Mutating a minibinder against deoxyribose-phosphate aldolase

The target is deoxyribose-phosphate aldolase from Bacillota.

Target sequence: MSLAKYIDHTILKPEASEEEIKKLCKEAKEYGFASVCVNPYYVSLAAQELKDSDVKVCTVIGFPLGATTREVKAFETNQVIERGAQEVDMVINIGALKSKKYDEVKADIEAVVNAANGRALVKVIIETCLLTEEEKVQICTIAKNAGADFVKTSTGFSTAGATAKDVALMRETVGKEMGVKASGGIRDYKTAKEMIEAGANRLGMSASIAVVEAEKKEG

Starting binder sequence: GFTREQLLLYANDPKPAMEAWLKLAREREPARGNVSYDRDNLTPEQFQAFLEFRREIRRQVAAQ

Predicted complex (target, then binder):
């Protein structure tokens, strides 16, 4: 199993420097990761650094709170794609979901899917740690029906990250033709393997090199 | 190419889209030896290729 092609190599801390982004991109090319994942400000830099490789540029939309308007999310989506993003990880409107405004939750996701317009993969961060099991099933179903390409567990900025139980529930809900991305707290090979076994197609992490190096020793 | 009706179906429903992609992928890969396309055990590279197929379908629908 080539673990590297599961990995979105990530730096989303607000103080990330230009030099850290360049290092992230160099590492992703060296190890053959699936993507780098950076904040929108750095999309054009990442695209420049990766232009001669097959490593994708991933960024985040309405991140991390999901609490902006669908019009702002759509604008951000188009802007980052024009700047070179190939994958976008949007956060749902969690408050709208808690308020049972399911049409508004769907329209929010559709705004991003329609703005992407086939130019980028759309991943929908549901923030599992804030949701009930029923809400997880509801939002994964809504995201599938809205035309998203992936559902994703976590922003990494809330109280907890991915669990194998949540990944399995998300996989069961969306079926085999849609992606599942696990993120948040994946810091070792054992955890990464557990998420893949539970049904994840992608892993979002910053500890990517340590995980892949551990795979070489254990796998 | 696909008909307009096929493009709309595949853009809106990943299940028939996966079936169509698997058929094309199996037809194109005999020259690369014993590459296997198992719907239940796609490699990351194979799954990514399926996602690219669906994105291209969506681009064609959008260009109508």
């Amino acid at each position: 199993m080539s673990l590297a092609k599961y990995i979105d190599h990530t730096i989303l801390k607000p103080e990330a420097s230009e030099e850290e982004i360049k290092k992230l991109c160099k590492e992703a090319k060296e190890y053959g990761f699936a993507s780098v994942c950076v904040n929108p400000y750095y999309v054009s830099l990442a695209a420049q650094e990766l232009k001669d490789s097959d490593v994708k540029v991933c960024t985040v939309i309405g991140f991390p709170l999901g609490a902006t308007t669908r019009e702002v999310k759509a604008f951000e989506t188009n802007q980052v794609i024009e700047r070179g993003a190939q994958e976008v990880d949007m956060v749902i409107n969690i408050g709208a979901l808690k308020s049972k405004k399911y049409d508004e939750v769907k329209a929010d996701i559709e705004a991003v899917v329609n703005a992407a317009n086939g130019r980028a993969l759309v991943k929908v961060i549901i923030e599992t740690c804030l949701l009930t099991e029923e809400e997880k099933v509801q939002i994964c179903t809504i995201a599938k029906n809205a035309g998203a390409d992936f559902v994703k567990t976590s922003t990494g900025f809330s109280t907890a990250g991915a669990t194998a139980k949540d990944v399995a529930l998300m996989r069961e809900t969306v079926g085999k033709e849609m992606g599942v991305k696990a993120s948040g707290g994946i810091r070792d090979y054992k955890t990464a393997k557990e998420m893949i076994e539970a049904g994840a197609n992608r892993l979002g992490m910053s500890a990517s090199i340590a995980v892949v190096e551990a795979e070489k020793k254990e796998g | 190419g696909f008909t307009r009706e096929q493009l709309l179906l595949y853009a809106n429903d990943p299940k028939p889209a996966m079936e169509a992609w698997l058929k094309l992928a199996r037809e194109r890969e005999p020259a690369r030896g014993n590459v296997s396309y198992d719907r239940d055990n796609l490699t990351p590279e194979q799954f990514q290729a399926f996602l690219e197929f669906r994105r291209e379908i969506r681009r064609q629908v959008a260009a109508q």

All structures and outcomes here are computed predictions, and none has been measured in an experiment.

1. Q: Does R55Q, in the binder's third helix, weaken or strengthen predicted binding? A: It strengthens it. Like the arginine it replaces, Gln55 hydrogen-bonds to the backbone of target Gly118 and rests against target Leu121, so neither contact needs a positive charge. Elsewhere, binder Phe47 reaches target Phe150, and binder Glu52 forms a salt bridge with target Lys56, so the benefit may be indirect. This mutant becomes the working design.

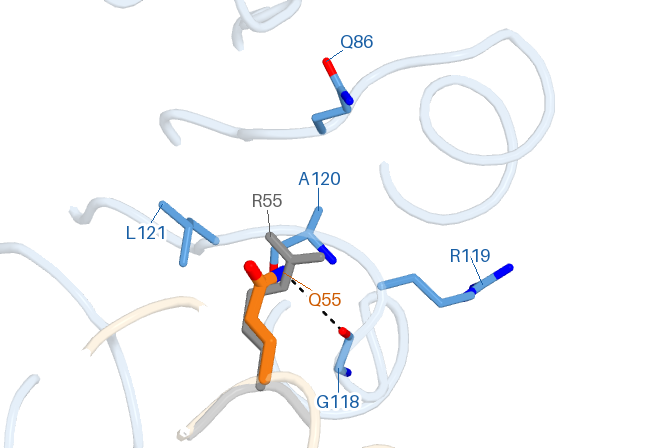
R55Q beside target Gly118 and Leu121, with the old side chain gray, the new one orange and target residues blue. The close-ups each come from a single predicted structure, whose polar contacts are dashed; some don't hold up in repeat predictions, and the text doesn't count them.

2. Q: Would the binder be expected to bind better or worse after P14M, in its second helix? A: Better. Pro14 touches only target Glu177, whereas the longer, flexible methionine also reaches target Met178. Binder Arg54 gains a salt bridge with target Asp149, although binder Phe47 loses touch with Met178. The added reach probably helps by covering more of this target loop. P14M joins the working design.

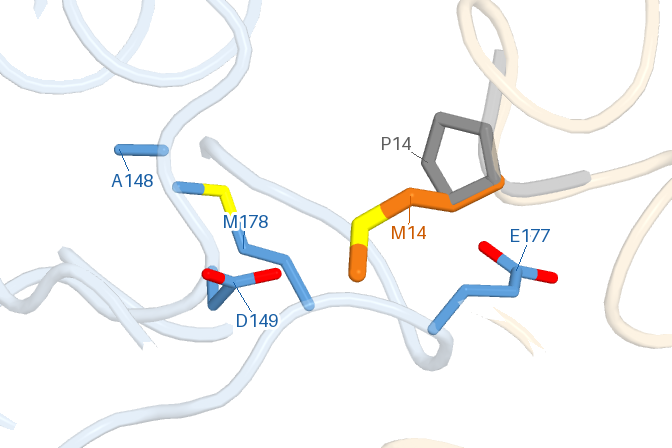
P14M near target Asp149, Glu177 and Met178.

3. Q: Would P44I and L51V together, both in the third helix, hurt how this binder sticks to the target? A: No, they are predicted to help. Ile44 keeps proline's contacts with target Lys5 and Tyr6 and adds Asn201. The smaller Val51 stays against target Leu121 but no longer reaches Phe150. Binder Phe50 and Ala62 pick up contacts with target Glu177 and Asn117, respectively. Meanwhile, binder Phe47 leaves target Phe150, Glu52 loses its salt bridge to target Lys56, and Arg59 loses a hydrogen bond to the backbone of target Gly118. Neither mutation is tested alone, so the credit belongs to the pair, and both enter the working design.

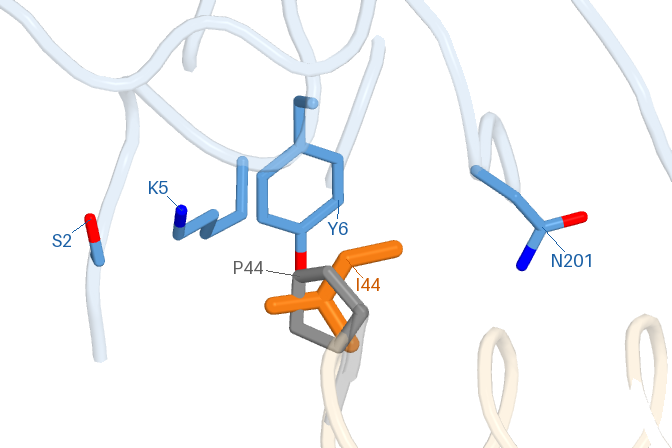
P44I near target Lys5, Tyr6 and Asn201.

4. Q: Does M14A, in the second helix, weaken or strengthen binding to the target? A: It weakens predicted binding. In the working design, Met14 lies against target Asp149, Glu177 and Met178, but alanine's methyl group reaches only Glu177. Binder Phe47 also loses contact with Glu177, and the salt bridge from binder Arg54 to Asp149 disappears. Since proline and alanine both fare worse than methionine, side-chain reach seems to matter more than simply removing proline from a helix. Met14 stays.

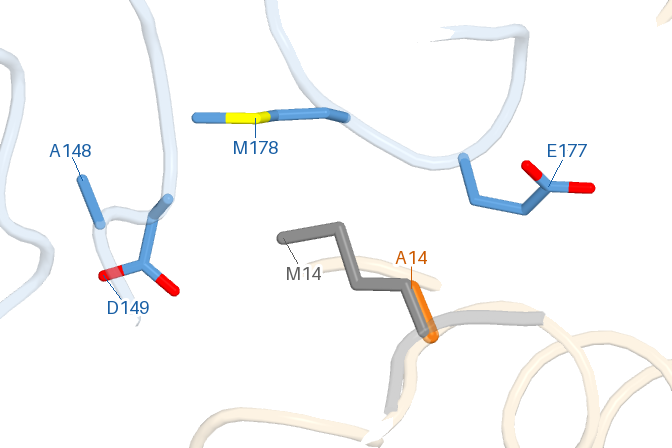
M14A beside target Asp149, Glu177 and Met178.

5. Q: Would the binder bind better or worse after R39E, a charge reversal in a loop? A: Neither, as binding is predicted to be similar. Arg39 forms a salt bridge with target Glu177, while Glu39 pairs with the neighbouring target Lys176 instead. Binder Lys15 loses contact with Glu177, as does binder Asp40 with Lys176. The target offers opposite charges side by side here, which may be why either charge serves. The working design keeps Arg39.

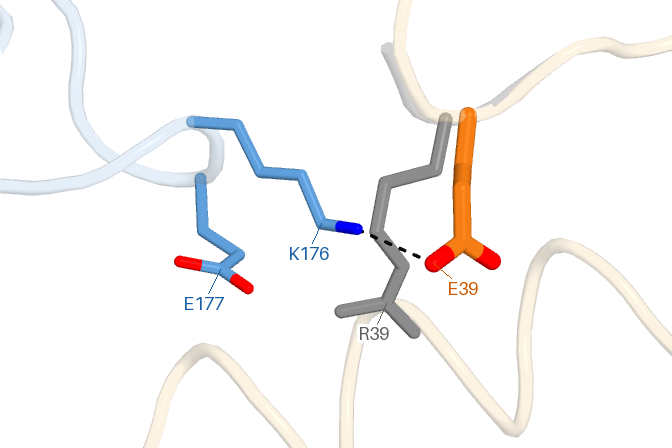
R39E with target Lys176 and Glu177.

6. Q: Would A62G, near the end of the third helix, hurt the binder's hold on the target? A: No, the prediction shows no real effect. Alanine's methyl group touches target Asn117, and glycine, which has no side chain, makes a backbone hydrogen bond to the same residue. One modest contact appears to stand in for the other. Ala62 is retained.

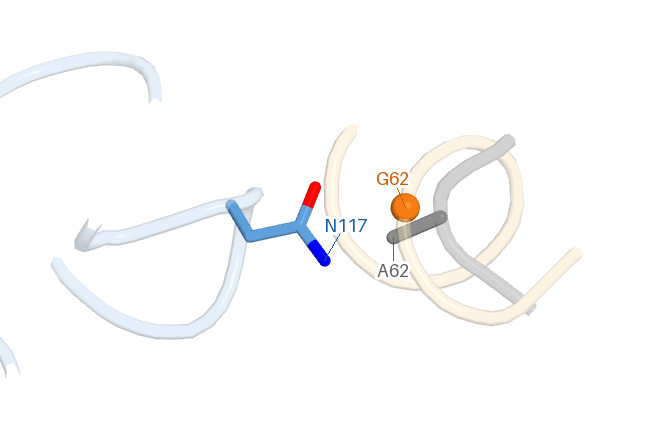
A62G next to target Asn117.

7. Q: Does Q55R, which restores the starting residue in the third helix, weaken or strengthen binding? A: Neither, and predicted binding holds steady. Arg55 keeps the hydrogen bond to the backbone of target Gly118 and the contact with Leu121, and adds target Ala120. Binder Val51 and Arg58 gain contacts with target Phe150 and Gly147, respectively. In exchange, target Asp149 loses its contact with binder Met14 and its salt bridge with Arg58, and binder Lys15 leaves target Glu177. Glutamine's earlier advantage thus seems to depend on the surrounding sequence. Gln55 stays.

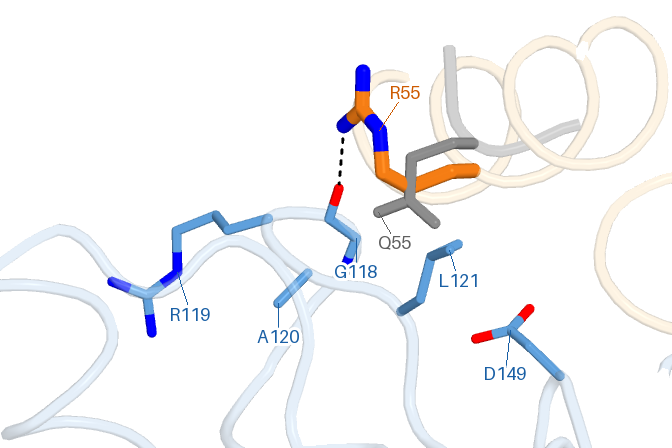
Q55R near target Gly118, Ala120, Leu121 and Asp149.

8. Q: Would predicted binding be better or worse after F47M, in the third helix? A: Far worse. The Phe47 ring sits against target Glu177, Gly179 and Asn201. With methionine there, the binder cannot be placed reliably on the target, so there are no new contacts to compare. Methionine is also hydrophobic, which suggests that the broad, rigid shape of the ring is what suits this surface. The working design keeps Phe47.

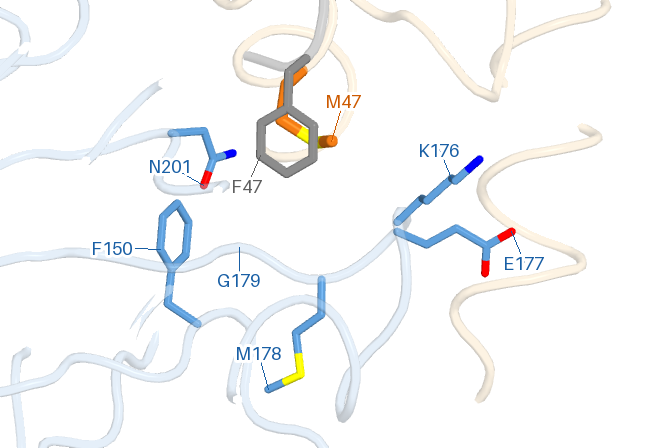
F47M among target Phe150, Glu177, Gly179 and Asn201.

9. Q: Would R39P in the loop, together with Q48R in the third helix, hurt how this binder sticks? A: Yes, the pair is predicted to hurt badly. Pro39 touches target Lys176 but cannot replace arginine's salt bridge with target Glu177. Arg48 gives up glutamine's hydrogen bond to target Arg202 and lies against target Lys5, bringing like charges together. Binder Lys15 and Phe47 lose contact with Glu177, and binder Ile44 with Lys5. Repulsion and lost polar contacts are both plausible causes, but the blame cannot be assigned to either mutation alone. Neither is kept.

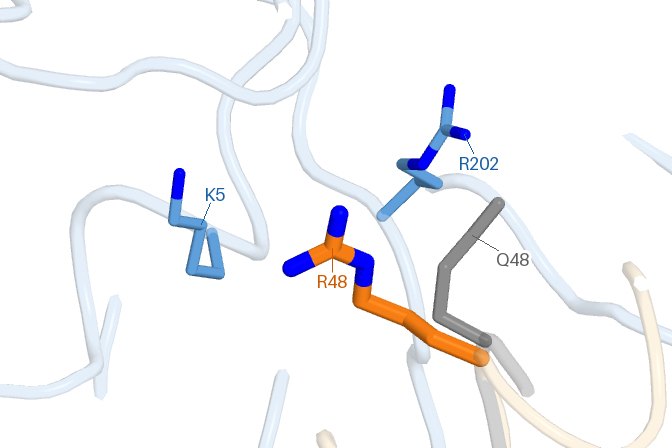
Q48R with target Lys5 and Arg202.

10. Q: Does F47V, in the third helix, weaken or strengthen modelled binding? A: It weakens it greatly. Where phenylalanine lies across target Glu177, Gly179 and Asn201, the valine mutant yields no trustworthy bound arrangement at all. A short, branched side chain and a long, flexible one both fall far short, so hydrophobicity alone is probably not enough here. Phe47 stays.

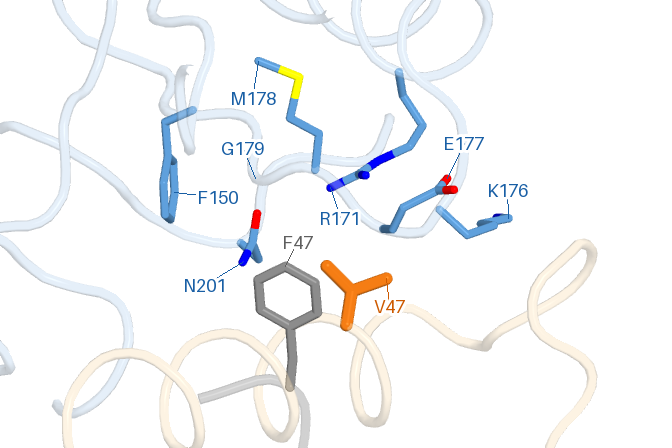
F47V near target Glu177, Met178, Gly179 and Asn201.

11. Q: Would the binder bind better or worse after Q48W, in the third helix? A: Worse, according to the prediction. Tryptophan leans against target Arg202 but loses the hydrogen bond that glutamine makes to it. Binder Ile44, Asp40 and Lys15 also part from target Lys5, Lys176 and Glu177, respectively. Glutamine's side-chain oxygen can accept a hydrogen bond from arginine. Neither tryptophan nor the arginine tried earlier offers such an acceptor, which may be what this spot needs. Gln48 is retained.

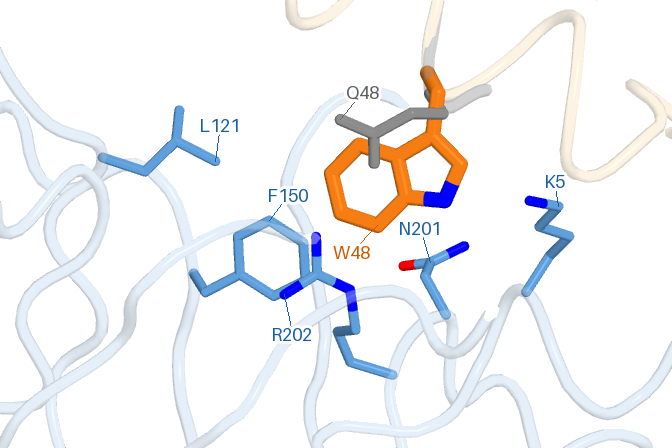
Q48W near target Lys5, Phe150 and Arg202.

12. Q: Would E45D, early in the third helix, hurt binding? A: No, it is expected to make little difference. Glu45 only grazes target Ser2 and Lys5, while the shorter Asp45 settles against Lys5 in a salt bridge. Binder Lys15 loses its contact with target Glu177. An added salt bridge need not improve a design, perhaps because surface charges are already well satisfied by water. The working design keeps Glu45.

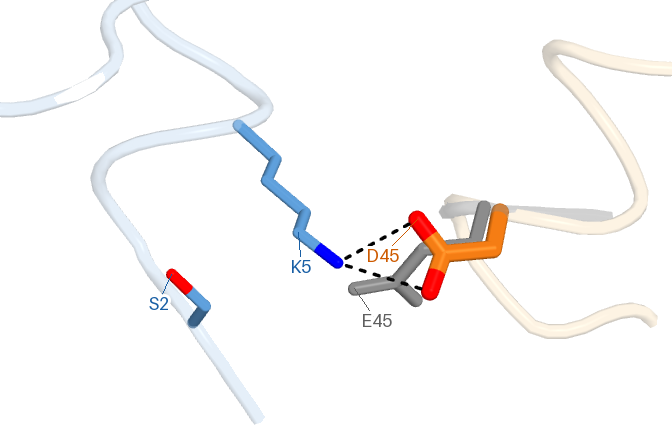
E45D beside target Ser2 and Lys5.

13. Q: Does Q55N, in the third helix, weaken or strengthen binding to the target? A: It sharply weakens predicted binding. Asparagine carries the same amide on a chain one carbon shorter. It still touches target Gly118 but loses both the hydrogen bond to its backbone and the contact with target Leu121. Binder Arg59 takes up a hydrogen bond to that backbone, and binder Phe47 gains target Phe150 and Met178. However, binder Lys15, Asp40 and Ala62 separate from target Glu177, Lys176 and Asn117, respectively. Glutamine and arginine both span the gap, so length is the likely requirement. Gln55 stays.

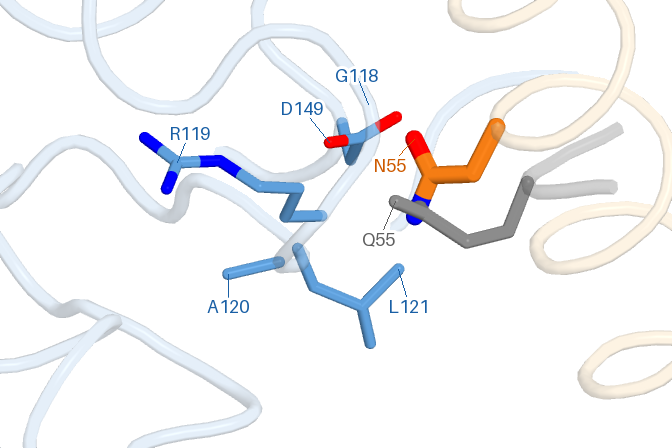
Q55N near target Gly118, Ala120 and Leu121.

14. Q: Would the binder bind better or worse after K15R, in the second helix? A: Neither, as computed binding is about the same. Lys15 rests against target Glu177, and arginine turns that contact into a salt bridge. Glu177 already pairs with binder Arg39, so another positive partner may add little. Lys15 is retained.

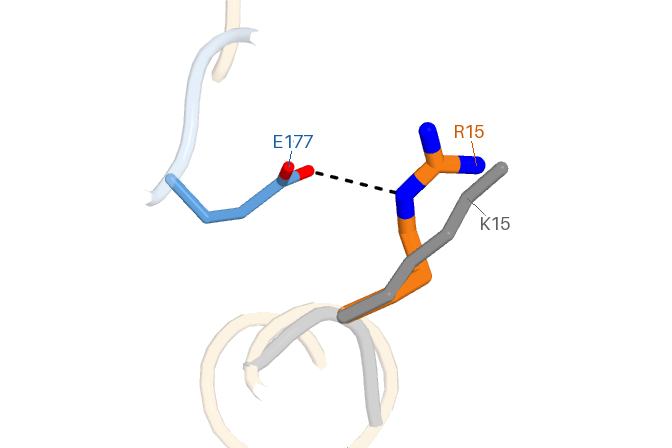
K15R next to target Glu177.

15. Q: Would K15V in the second helix, combined with E52D in the third, hurt how this binder sticks? A: Yes, the predicted loss is large. In the working design, Lys15 touches target Glu177, and Glu52 only brushes target Lys56. The mutant has no dependable placement on the target. These light contacts do not explain so large a drop, especially as other mutants lose the Lys15 contact without harm. The two effects cannot be separated, and neither mutation is carried forward.

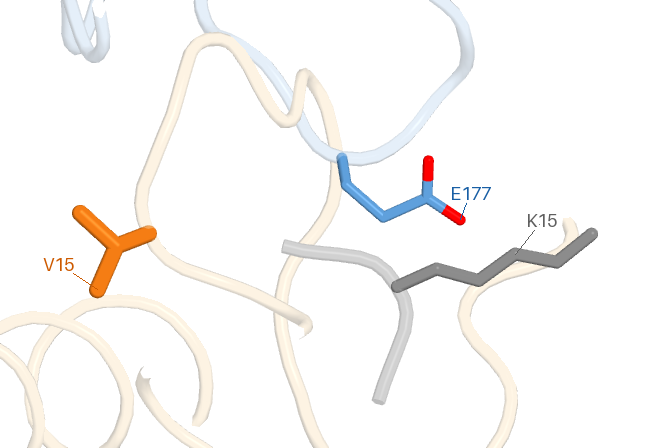
K15V near target Glu177, with the mutant laid onto the working design's pose.

The best design overall is the mutant from step 3, which carries P14M, P44I, L51V and R55Q. It is predicted to bind far better than the starting binder, and its interface is modelled with confidence.

Final binder sequence: GFTREQLLLYANDMKPAMEAWLKLAREREPARGNVSYDRDNLTIEQFQAFVEFRQEIRRQVAAQ

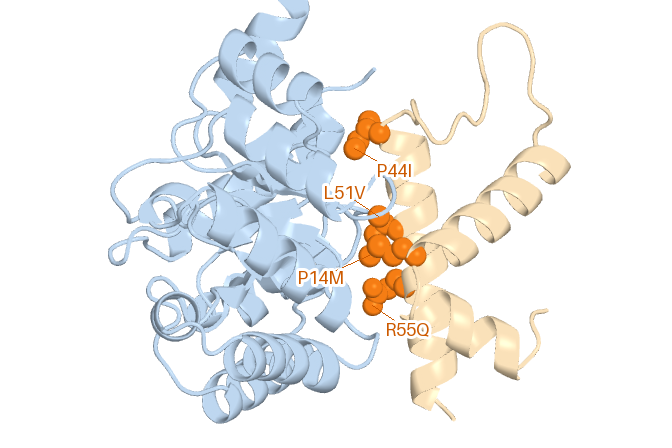
The whole final complex, with the target pale blue, the binder pale orange and the side chains from P14M, P44I, L51V and R55Q as orange spheres.

Against this target, the predictions favor a binder whose third helix supplies most of the interface. Position 47 appears to need a broad ring such as phenylalanine's against target Glu177, Gly179 and Asn201. Position 48 does best with glutamine, which hydrogen-bonds to target Arg202. Position 55 wants a hydrogen-bond donor long enough to reach the backbone of target Gly118 while touching Leu121, and either glutamine or arginine serves. From the second helix, a long hydrophobic side chain such as Met14 covers target Asp149, Glu177 and Met178. Binder Ile44 and Val51 are favored as a pair, the first by target Lys5, Tyr6 and Asn201 and the second on target Leu121.

Binder Arg54 and Arg58 pair with target Asp149, though neither is tested by mutation. The predictions tolerate either charge at binder position 39, either acid at 45, lysine or arginine at 15, and alanine or glycine at 62, and the new salt bridges among these bring no clear gain. They argue against methionine or valine at 47, asparagine at 55, alanine at 14 and tryptophan at 48, and against combining R39P with Q48R or K15V with E52D.